# Fitting an antibody Fv to Cas2

The starting design is an antibody Fv lying across a helix and the neighbouring strands of Cas2, a CRISPR-associated endoribonuclease from Halarcobacter anaerophilus. Every structure and outcome here is computed, so the verdicts reflect predictions about the interface and no measured affinity.

Target sequence: MKKNSFRIMWIIAAFDLPTDTPKERKAYREFRKKLLENGFNMFQFSIYLKHVPTFAKAKAVTKKIEKDIPKDGSVVFFYLTDKQFGMTDNFIGEKKSNDELPQHTQLLMF

Starting Fv: VH: QVQLVQSGGGVVQPRRSLRLSCAASGFTFSKYDMHWVRQAPGKGLEWVAVIDSLRGTTYYADSVKGRFTVSRDNSKNTLYLQMNSLRAEDTSVYYCARRIVLRLSDGTLANALDTWGQGTLVTVSS VL: QPVLTQPPSASGSPGQRVTISCSGSSSNIGVNGVNWYQQLPGTAPKLLIYSNNNRASGVPDRFSGSKSGTSASLAISGLQSEDEAVYYCAAFGDTPTDAVVFGGGTKLTVL

Predicted structure:
Amino acid sequence: MKKNSFRIMWIIAAFDLPTDTPKERKAYREFRKKLLENGFNMFQFSIYLKHVPTFAKAKAVTKKIEKDIPKDGSVVFFYLTDKQFGMTDNFIGEKKSNDELPQHTQLLMF
Amino acid sequence: QVQLVQSGGGVVQPRRSLRLSCAASGFTFSKYDMHWVRQAPGKGLEWVAVIDSLRGTTYYADSVKGRFTVSRDNSKNTLYLQMNSLRAEDTSVYYCARRIVLRLSDGTLANALDTWGQGTLVTVSS
Amino acid sequence: QPVLTQPPSASGSPGQRVTISCSGSSSNIGVNGVNWYQQLPGTAPKLLIYSNNNRASGVPDRFSGSKSGTSASLAISGLQSEDEAVYYCAAFGDTPTDAVVFGGGTKLTVL
Repeated sequence: MKKNSFRIMWIIAAFDLPTDTPKERKAYREFRKKLLENGFNMFQFSIYLKHVPTFAKAKAVTKKIEKDIPKDGSVVFFYLTDKQFGMTDNFIGEKKSNDELPQHTQLLMF
Repeated sequence: QVQLVQSGGGVVQPRRSLRLSCAASGFTFSKYDMHWVRQAPGKGLEWVAVIDSLRGTTYYADSVKGRFTVSRDNSKNTLYLQMNSLRAEDTSVYYCARRIVLRLSDGTLANALDTWGQGTLVTVSS
Repeated sequence: QPVLTQPPSASGSPGQRVTISCSGSSSNIGVNGVNWYQQLPGTAPKLLIYSNNNRASGVPDRFSGSKSGTSASLAISGLQSEDEAVYYCAAFGDTPTDAVVFGGGTKLTVL
């Protein structure tokens, strides 16, 4: 029986990493891999999202990732409750046809 | 009905410039990343450029970096590709495409280019 | 620059099943999944399959997709003459300078 999951959080990793040189692209790929290994998903090339059960868990995840932030860039982590994240956008029309895309939510920010 | 309608192509001489347009309708244009993809005659698809929806950050394929500029005007629902210093190898049909992000039932995110413009031919020849 | 690998051609007779393969890497298909596009002669590409095995709106259920590790497959059962097209696999890449990686395309001929 689960009663206390309404404290669900999102981490938004927003980053600005250079990609002009092979060394910079390698650093980008390695940081991206670290995000993916920690359960983040790509929203945009510079914005990755992770859904976590609590703020304490969110901070633990980002603290682990901080060790691998490339020197030549910046990374910002935003922490949103599930309610706050739902407020950013969500304009998906209801679909009832078998010939349409599955009912996956189009994710829009801002 | 989501739609992308392209214009601005044609025949140009090498080292000259051309601007392509892609007019969007049926969706909130400002909320979507937009891409350019090209296809040389008889060849496959090649990604060219992207402009994101949040910060307007642009990225380019190495083959066009420094020569092409992608931009958007959200008040006109229009995407642009400014092509400078054109070369014969830039001869292609140019497509604009919208990127969607879907949250799947397992909570992961899927990305796709779901809607494409009709294509605009650019021919670079002397 | 990363490239997804597809056979250049495939063929089948009406009613048959055809499979088109696509090979990528852990940095694209392995983590971002695969999309499939159909390009009919003289037209723009059309999204056919997204996220490995989800059909886009209006796509008949005789089109199906699958992924195993870094490889993907598009299957077309009950082949029809209107299926004659070029099919592209695609995946989002691991850097923004290779944002979308396409396969070379497979020209499907219906005999």

Numbering runs sequentially along each chain, without an antibody numbering scheme. The heavy chain mostly covers the strands, with Asp33 and Ser53 hydrogen-bonding to target Gln44, and Arg99 and Asn111 to the backbone of target Phe43 and Met42. The light chain faces the helix carrying target Arg25, Tyr28, Arg29, Arg32 and Leu36. Both chains meet around target Phe45, which sits in a loop.

## The light-chain loops

With light-chain Val31Leu + Phe92Trp + Thr95Ile, the binder is predicted to grip the target better. In CDR-L1, the longer Leu31 keeps the contact with target Leu36 and also reaches Lys33. In CDR-L3, Trp92 stays against target Met42 but leaves Phe45, while position 95 moves from target Tyr28 and Arg29 to Thr19 and Arg25.

Larger nonpolar side chains plausibly cover more of this surface, including the hydrocarbon stems of lysine and arginine, though no single mutation can take the credit. The pose shifts, costing heavy-chain Lys65 its salt bridge to target Asp20. This mutant becomes the best design so far, the base for further changes.

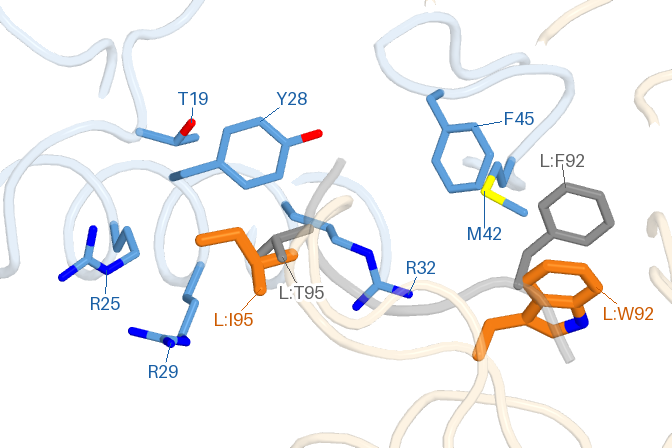
Light-chain Thr95Ile and Phe92Trp near target Thr19, Arg25, Met42 and Phe45, with old side chains in gray, new ones in orange and target residues in blue. These views use one predicted model apiece and draw its polar contacts as dashes; a bond that most other predictions lack is treated as absent in the text.

Predicted binding with light-chain Ser57Trp holds about level. The CDR-L2 serine has no stable contact in the best design so far, and tryptophan only grazes target Leu101 and Pro102. A large ring probably gains little when so little of it is buried. Ser57 stays.

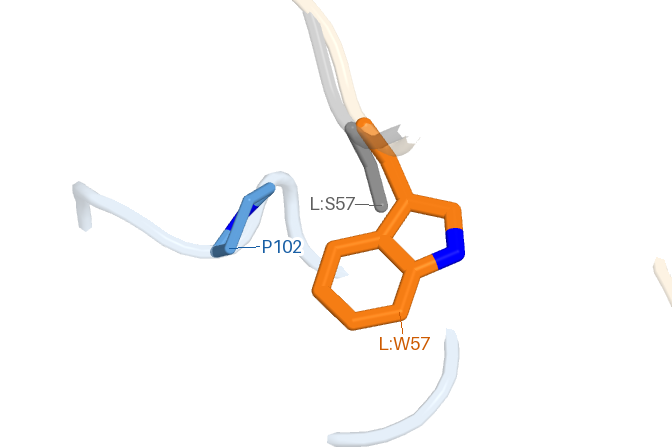
Light-chain Ser57Trp beside target Pro102, with the earlier binder laid onto the new pose.

## Target Gln44 and the tip of CDR-L3

Compared with the best design so far, heavy-chain Asp33Tyr ranks far lower for predicted binding. Aspartate in CDR-H1 accepts a hydrogen bond from target Gln44, whereas the tyrosine mutant has no reliable placement on the target. Losing a compact polar partner and crowding the site with a ring are both plausible causes. Asp33 stays.

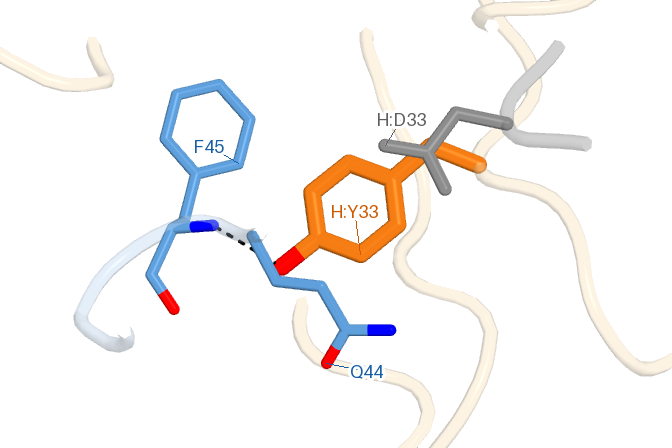
Heavy-chain Asp33Tyr with target Gln44 and Phe45.

With light-chain Ile95Pro introduced, modelled affinity falls. Isoleucine rests against target Thr19 and Arg25, but proline only brushes Arg32. As the pose shifts, light-chain Asn32 loses its hydrogen bond to target Arg32, and light-chain Asp94 its salt bridge to target Arg29. Proline offers less reach and restricts the backbone, which may unsettle its neighbours, so Ile95 remains.

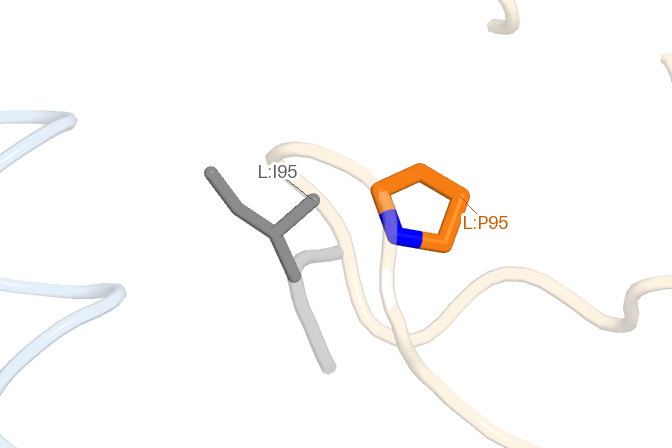
Light-chain Ile95Pro, with the earlier binder laid onto the new pose and no target residue close enough to draw.

With heavy-chain Arg99Leu + light-chain Ile95Ser, the binder is expected to grip far worse. Arg99, in CDR-H3, hydrogen-bonds to target Gln44 and the Phe43 backbone, which a leucine side chain cannot do. Serine also removes most of the surface that Ile95 lays against target Thr19 and Arg25. The mutant's position on the target is too uncertain to read new contacts, and neither mutation is kept.

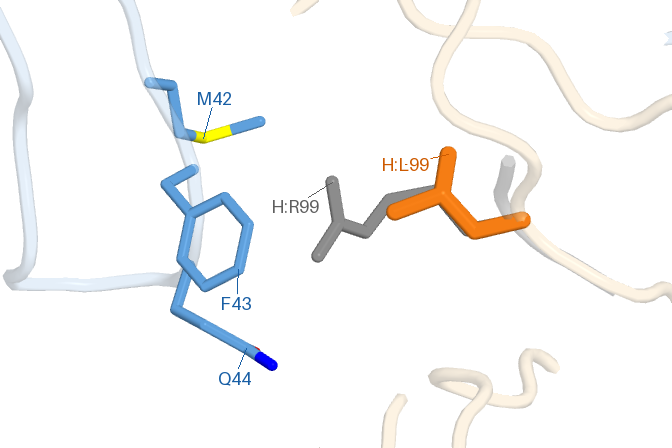
Heavy-chain Arg99Leu near target Met42, Phe43 and Gln44, with the mutant laid onto the earlier pose.

## Around target Phe45 and along the helix

Computed binding with heavy-chain Asp52Tyr + Leu54Gly + light-chain Ala99Leu worsens sharply. In CDR-H2, Asp52 grazes target Gln44, and Leu54 grazes Gln44 and Ile47. Light-chain Ala99 sits against target Phe45. No dependable pose emerges for the mutant, so crowding by the tyrosine or the new leucine is only a guess, as is loosening of the loop by glycine. The set is dropped.

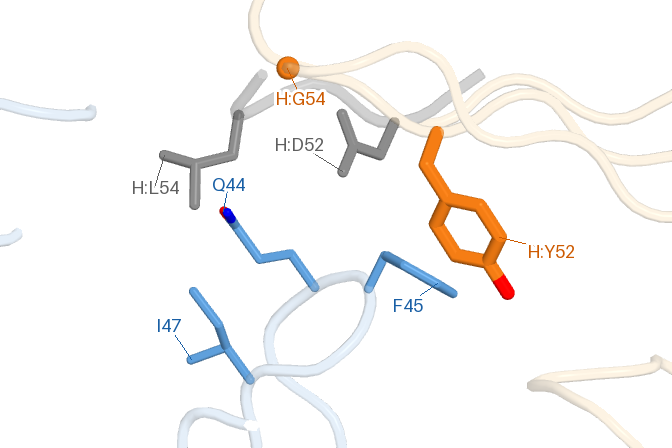
Heavy-chain Asp52Tyr and Leu54Gly with target Gln44, Phe45 and Ile47.

Against the best design so far, heavy-chain Tyr59Trp + light-chain Gly93Asp ranks far lower in predicted binding. Tyr59 packs against target Phe45, and Gly93 hydrogen-bonds through its backbone to target Arg32. An acid near arginine sounds attractive, but the loop may need glycine's small size or backbone freedom, and tryptophan may not fit beside the target's ring. The mutant cannot be placed with confidence and is set aside.

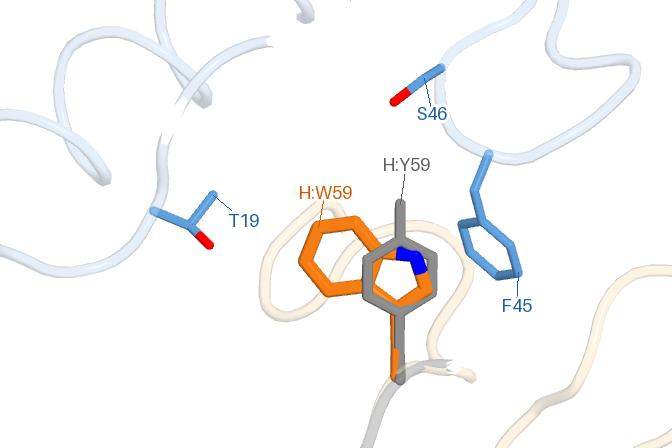
Heavy-chain Tyr59Trp near target Thr19, Phe45 and Ser46, with the mutant laid onto the earlier pose.

With heavy-chain Leu109Ser + light-chain Leu31Phe introduced, expected affinity falls steeply. Leu109 lies on target Asn41 and Leu49, with a backbone hydrogen bond to Asn41, while Leu31 covers target Lys33 and Leu36. Serine would strip nonpolar cover from the strands, and phenylalanine would put a rigid ring against the helix. With no trustworthy pose, either could be responsible. Both leucines stay.

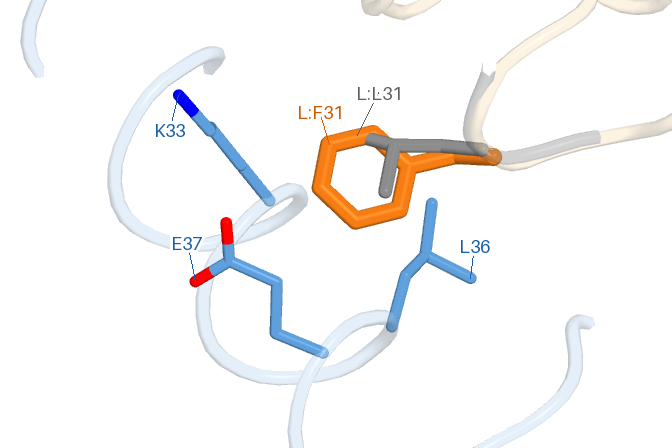
Light-chain Leu31Phe near target Lys33, Leu36 and Glu37, with the mutant laid onto the earlier pose.

With light-chain Ile95Ser alone, the binder is predicted to grip worse. Serine touches target Arg29 in place of Thr19 and Arg25. Light-chain Pro96 moves from target Phe45 to Thr19, and light-chain Asp94 again loses its salt bridge to target Arg29.

Taken with the proline result, this suggests position 95 benefits from isoleucine's nonpolar reach, and it is retained. The drop is milder than when heavy-chain Arg99Leu is also present, implying that losing that arginine does damage of its own.

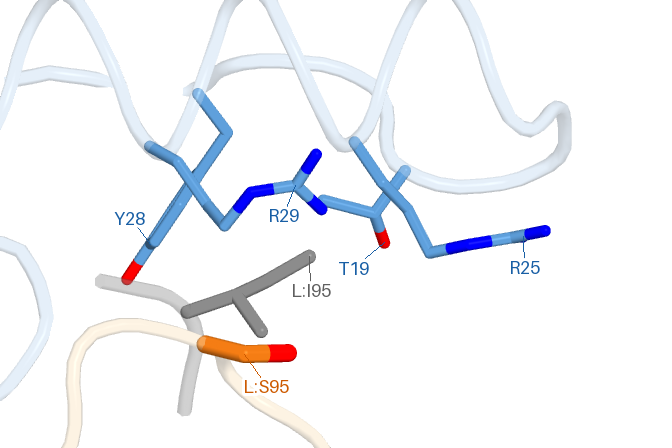
Light-chain Ile95Ser with target Thr19, Arg25, Tyr28 and Arg29.

## Target Arg32 and the loops of both chains

Modelled binding with heavy-chain Tyr32Ile + light-chain Asn32Asp improves. On the light chain, asparagine's hydrogen bond to target Arg32 becomes a salt bridge, adding complementary charge with almost no change in size. On the heavy chain, tyrosine has no lasting contact and isoleucine only skims target Gln106 and Leu108.

The pose also adjusts so that heavy-chain Val101 packs against target Leu107 and forms a backbone hydrogen bond with it. The salt bridge is an appealing explanation, but the mutations are not tested separately. Both carry forward into the new best design so far.

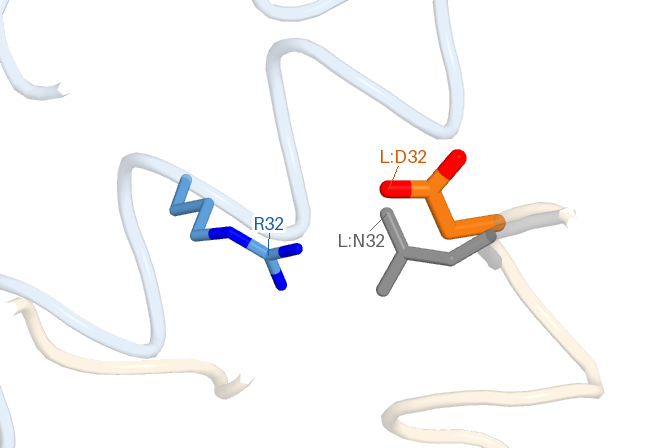
Light-chain Asn32Asp with target Arg32, the earlier binder laid onto the new pose.

Measured against that design in the predictions, heavy-chain Leu54Val + light-chain Leu31His ranks lower for binding. Position 54 trades target Phe110 for Gln44 and Ile47. The more polar His31 keeps target Leu36 but loses Lys33. Heavy-chain Lys65 regains its salt bridge to target Asp20, yet heavy-chain Tyr59 and Val101 stop packing on target Phe45 and Leu107, respectively. The lost packing may outweigh the gains, and the mutant is dropped.

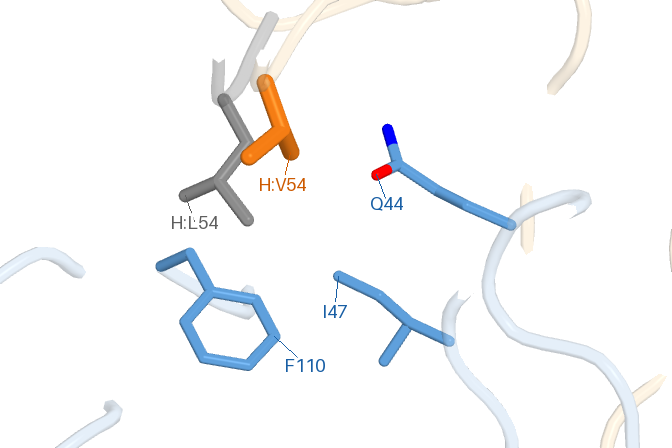
Heavy-chain Leu54Val with target Gln44, Ile47 and Phe110.

With heavy-chain Val50Arg + Tyr59Leu + light-chain Gly93Gln introduced, computed affinity plunges. Val50 and Tyr59 both press on target Phe45, so this puts a long, charged side chain into a nonpolar patch while removing an aromatic neighbour. It also replaces the glycine whose backbone binds target Arg32. Any of these could explain why no convincing pose appears, and none is kept.

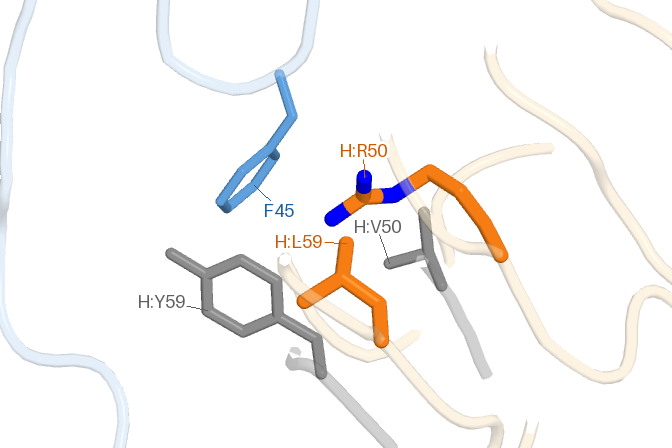
Heavy-chain Val50Arg and Tyr59Leu around target Phe45.

With light-chain Ala99Gly, the binder is expected to grip better. Alanine touches target Phe45, whereas glycine makes no consistent contact, so the benefit seems indirect. In the shifted pose, light-chain Trp92 packs against target Phe45, light-chain Ser26 hydrogen-bonds to target Lys33, and the light-chain Ser27 backbone bonds to target Arg32.

Light-chain Asp94 gives up its salt bridge to target Arg29, and heavy-chain Leu109 leaves target Leu107. Removing a methyl group may nonetheless give CDR-L3 room or flexibility to settle more favorably. This becomes the best design so far.

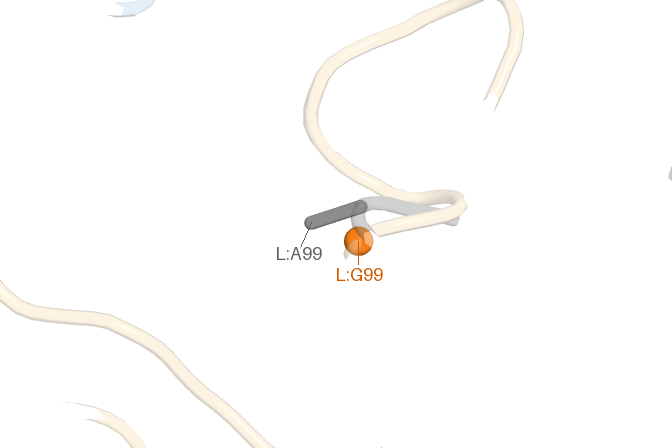
Light-chain Ala99Gly, with the earlier binder laid onto the new pose and no target residue near enough to draw.

## CDR-H3 and the flanks of the interface

Predicted binding with heavy-chain Leu109Met holds roughly steady. Methionine keeps the packing and backbone hydrogen bond at target Asn41, but exchanges Phe43 and Leu49 for Trp10. One medium-sized nonpolar side chain apparently serves about as well as the other, and Leu109 stays.

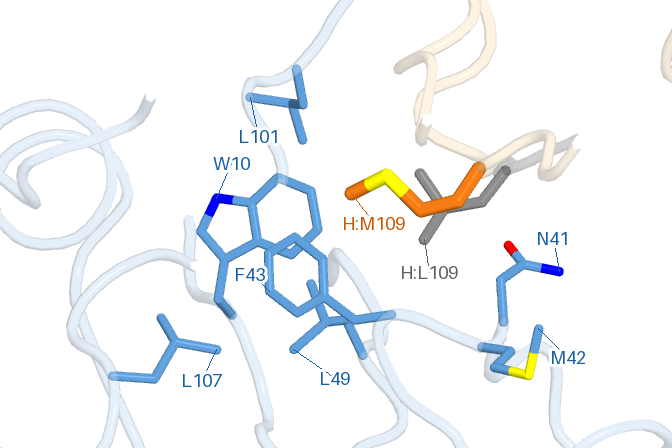
Heavy-chain Leu109Met among target Trp10, Asn41, Phe43 and Leu49.

Beside the best design so far, light-chain Leu31Trp + Tyr50Trp + Ser57Gly ranks far lower for modelled binding. Trp31 keeps target Leu36 and Glu37 but loses Lys33, which also loses its hydrogen bond to light-chain Ser26. Positions 50 and 57 previously have no stable contacts. Now the framework Trp50 reaches target Leu101, and Gly57 skims target Asp99 through Leu101. A poorer fit on the helix may outweigh these peripheral additions, though the cause is not isolated. The set is discarded.

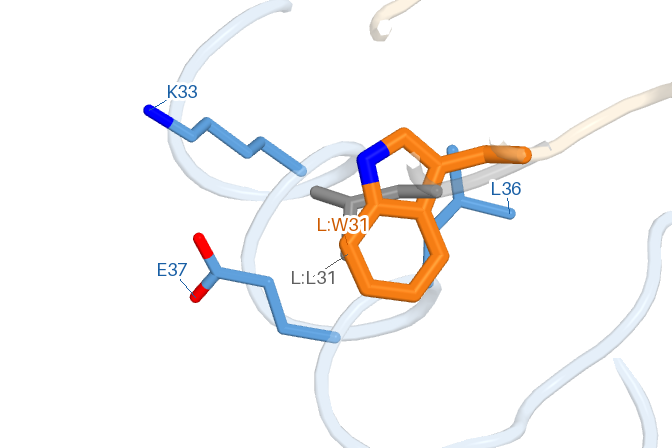
Light-chain Leu31Trp with target Lys33, Leu36 and Glu37.

With heavy-chain Leu54Trp + Leu109Trp + light-chain Asp94Phe introduced, predicted affinity drops a long way. Trp54 packs on target Phe110, where leucine only grazes Gln44 and Ile47. Trp109 keeps leucine's contacts and adds target Phe85. Phe94 still touches target Arg29 but cannot form aspartate's salt bridge with Arg32.

Heavy-chain Tyr59 also leaves target Phe45, and light-chain Ser26 lets go of target Lys33. Extra aromatic surface seems not to repay these losses, and the mutations are dropped.

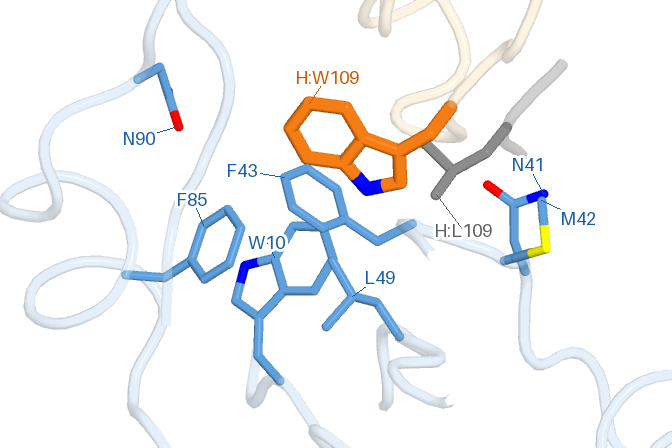
Heavy-chain Leu109Trp among target Asn41, Phe43, Leu49 and Phe85.

With heavy-chain Asp52Arg + Leu102Phe + light-chain Ser57Gln, the binder is predicted to grip far worse. Arg52 packs against and hydrogen-bonds to target Gln44, which aspartate only brushes. Position 102 moves from target His104 to Leu107, and Gln57 grazes target Asp99 through Leu101, where serine has no steady partner. The light-chain Ser26 bond to target Lys33 disappears again, but the contacts do not really explain so large a decline. This mutant is not kept.

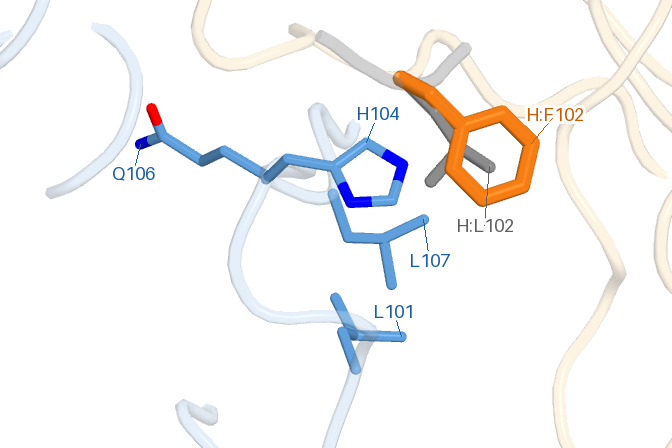
Heavy-chain Leu102Phe near target Leu101, His104, Gln106 and Leu107.

## The whole interface

The best design overall carries heavy-chain Tyr32Ile and light-chain Val31Leu + Asn32Asp + Phe92Trp + Thr95Ile + Ala99Gly. Its predicted binding is far better than the starting design's, and its interface is modelled with confidence.

Final Fv: VH: QVQLVQSGGGVVQPRRSLRLSCAASGFTFSKIDMHWVRQAPGKGLEWVAVIDSLRGTTYYADSVKGRFTVSRDNSKNTLYLQMNSLRAEDTSVYYCARRIVLRLSDGTLANALDTWGQGTLVTVSS VL: QPVLTQPPSASGSPGQRVTISCSGSSSNIGLDGVNWYQQLPGTAPKLLIYSNNNRASGVPDRFSGSKSGTSASLAISGLQSEDEAVYYCAAWGDIPTDGVVFGGGTKLTVL

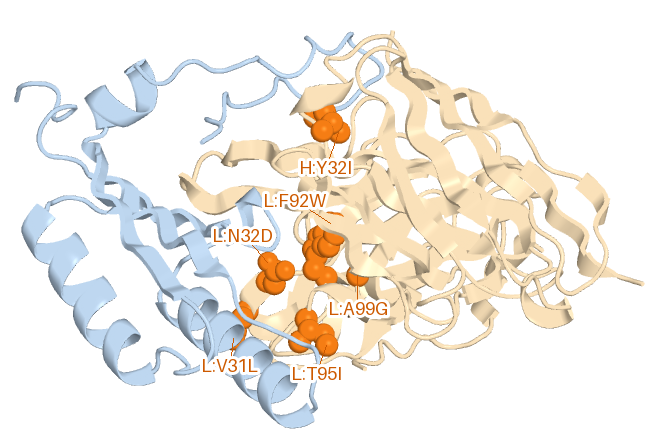
The final complex, with the target in pale blue, the binder in pale orange and side chains that differ from the start as orange spheres.

Along the target helix, the predictions favor acids paired with aliphatic cover. Light-chain Asp32 and Asp94 form salt bridges to target Arg32, while light-chain Leu31 covers target Lys33, Leu36 and Glu37. Light-chain Ile95 rests on target Arg25 and Tyr28, and both serine and proline fare worse at that position.

Around target Phe45, they favor a nonpolar cradle of heavy-chain Val50 and Tyr59 with light-chain Trp92 and Pro96. Glycine is preferred to alanine at light-chain 99. On the strands, the favored design keeps hydrogen bonds from heavy-chain Arg99 and Asn111 to the target backbone and from heavy-chain Ser53 to target Gln44, with leucine or methionine at heavy-chain 109.

The clearest change to avoid is tyrosine in place of heavy-chain Asp33, while tryptophan at light-chain 57 brings no predicted gain. Replacing light-chain Gly93, putting rings at light-chain 31 and introducing charge beside target Phe45 all occur in poorly ranked mutants, though always alongside other mutations. Overall, the predictions favor matched charge and snug packing over added bulk.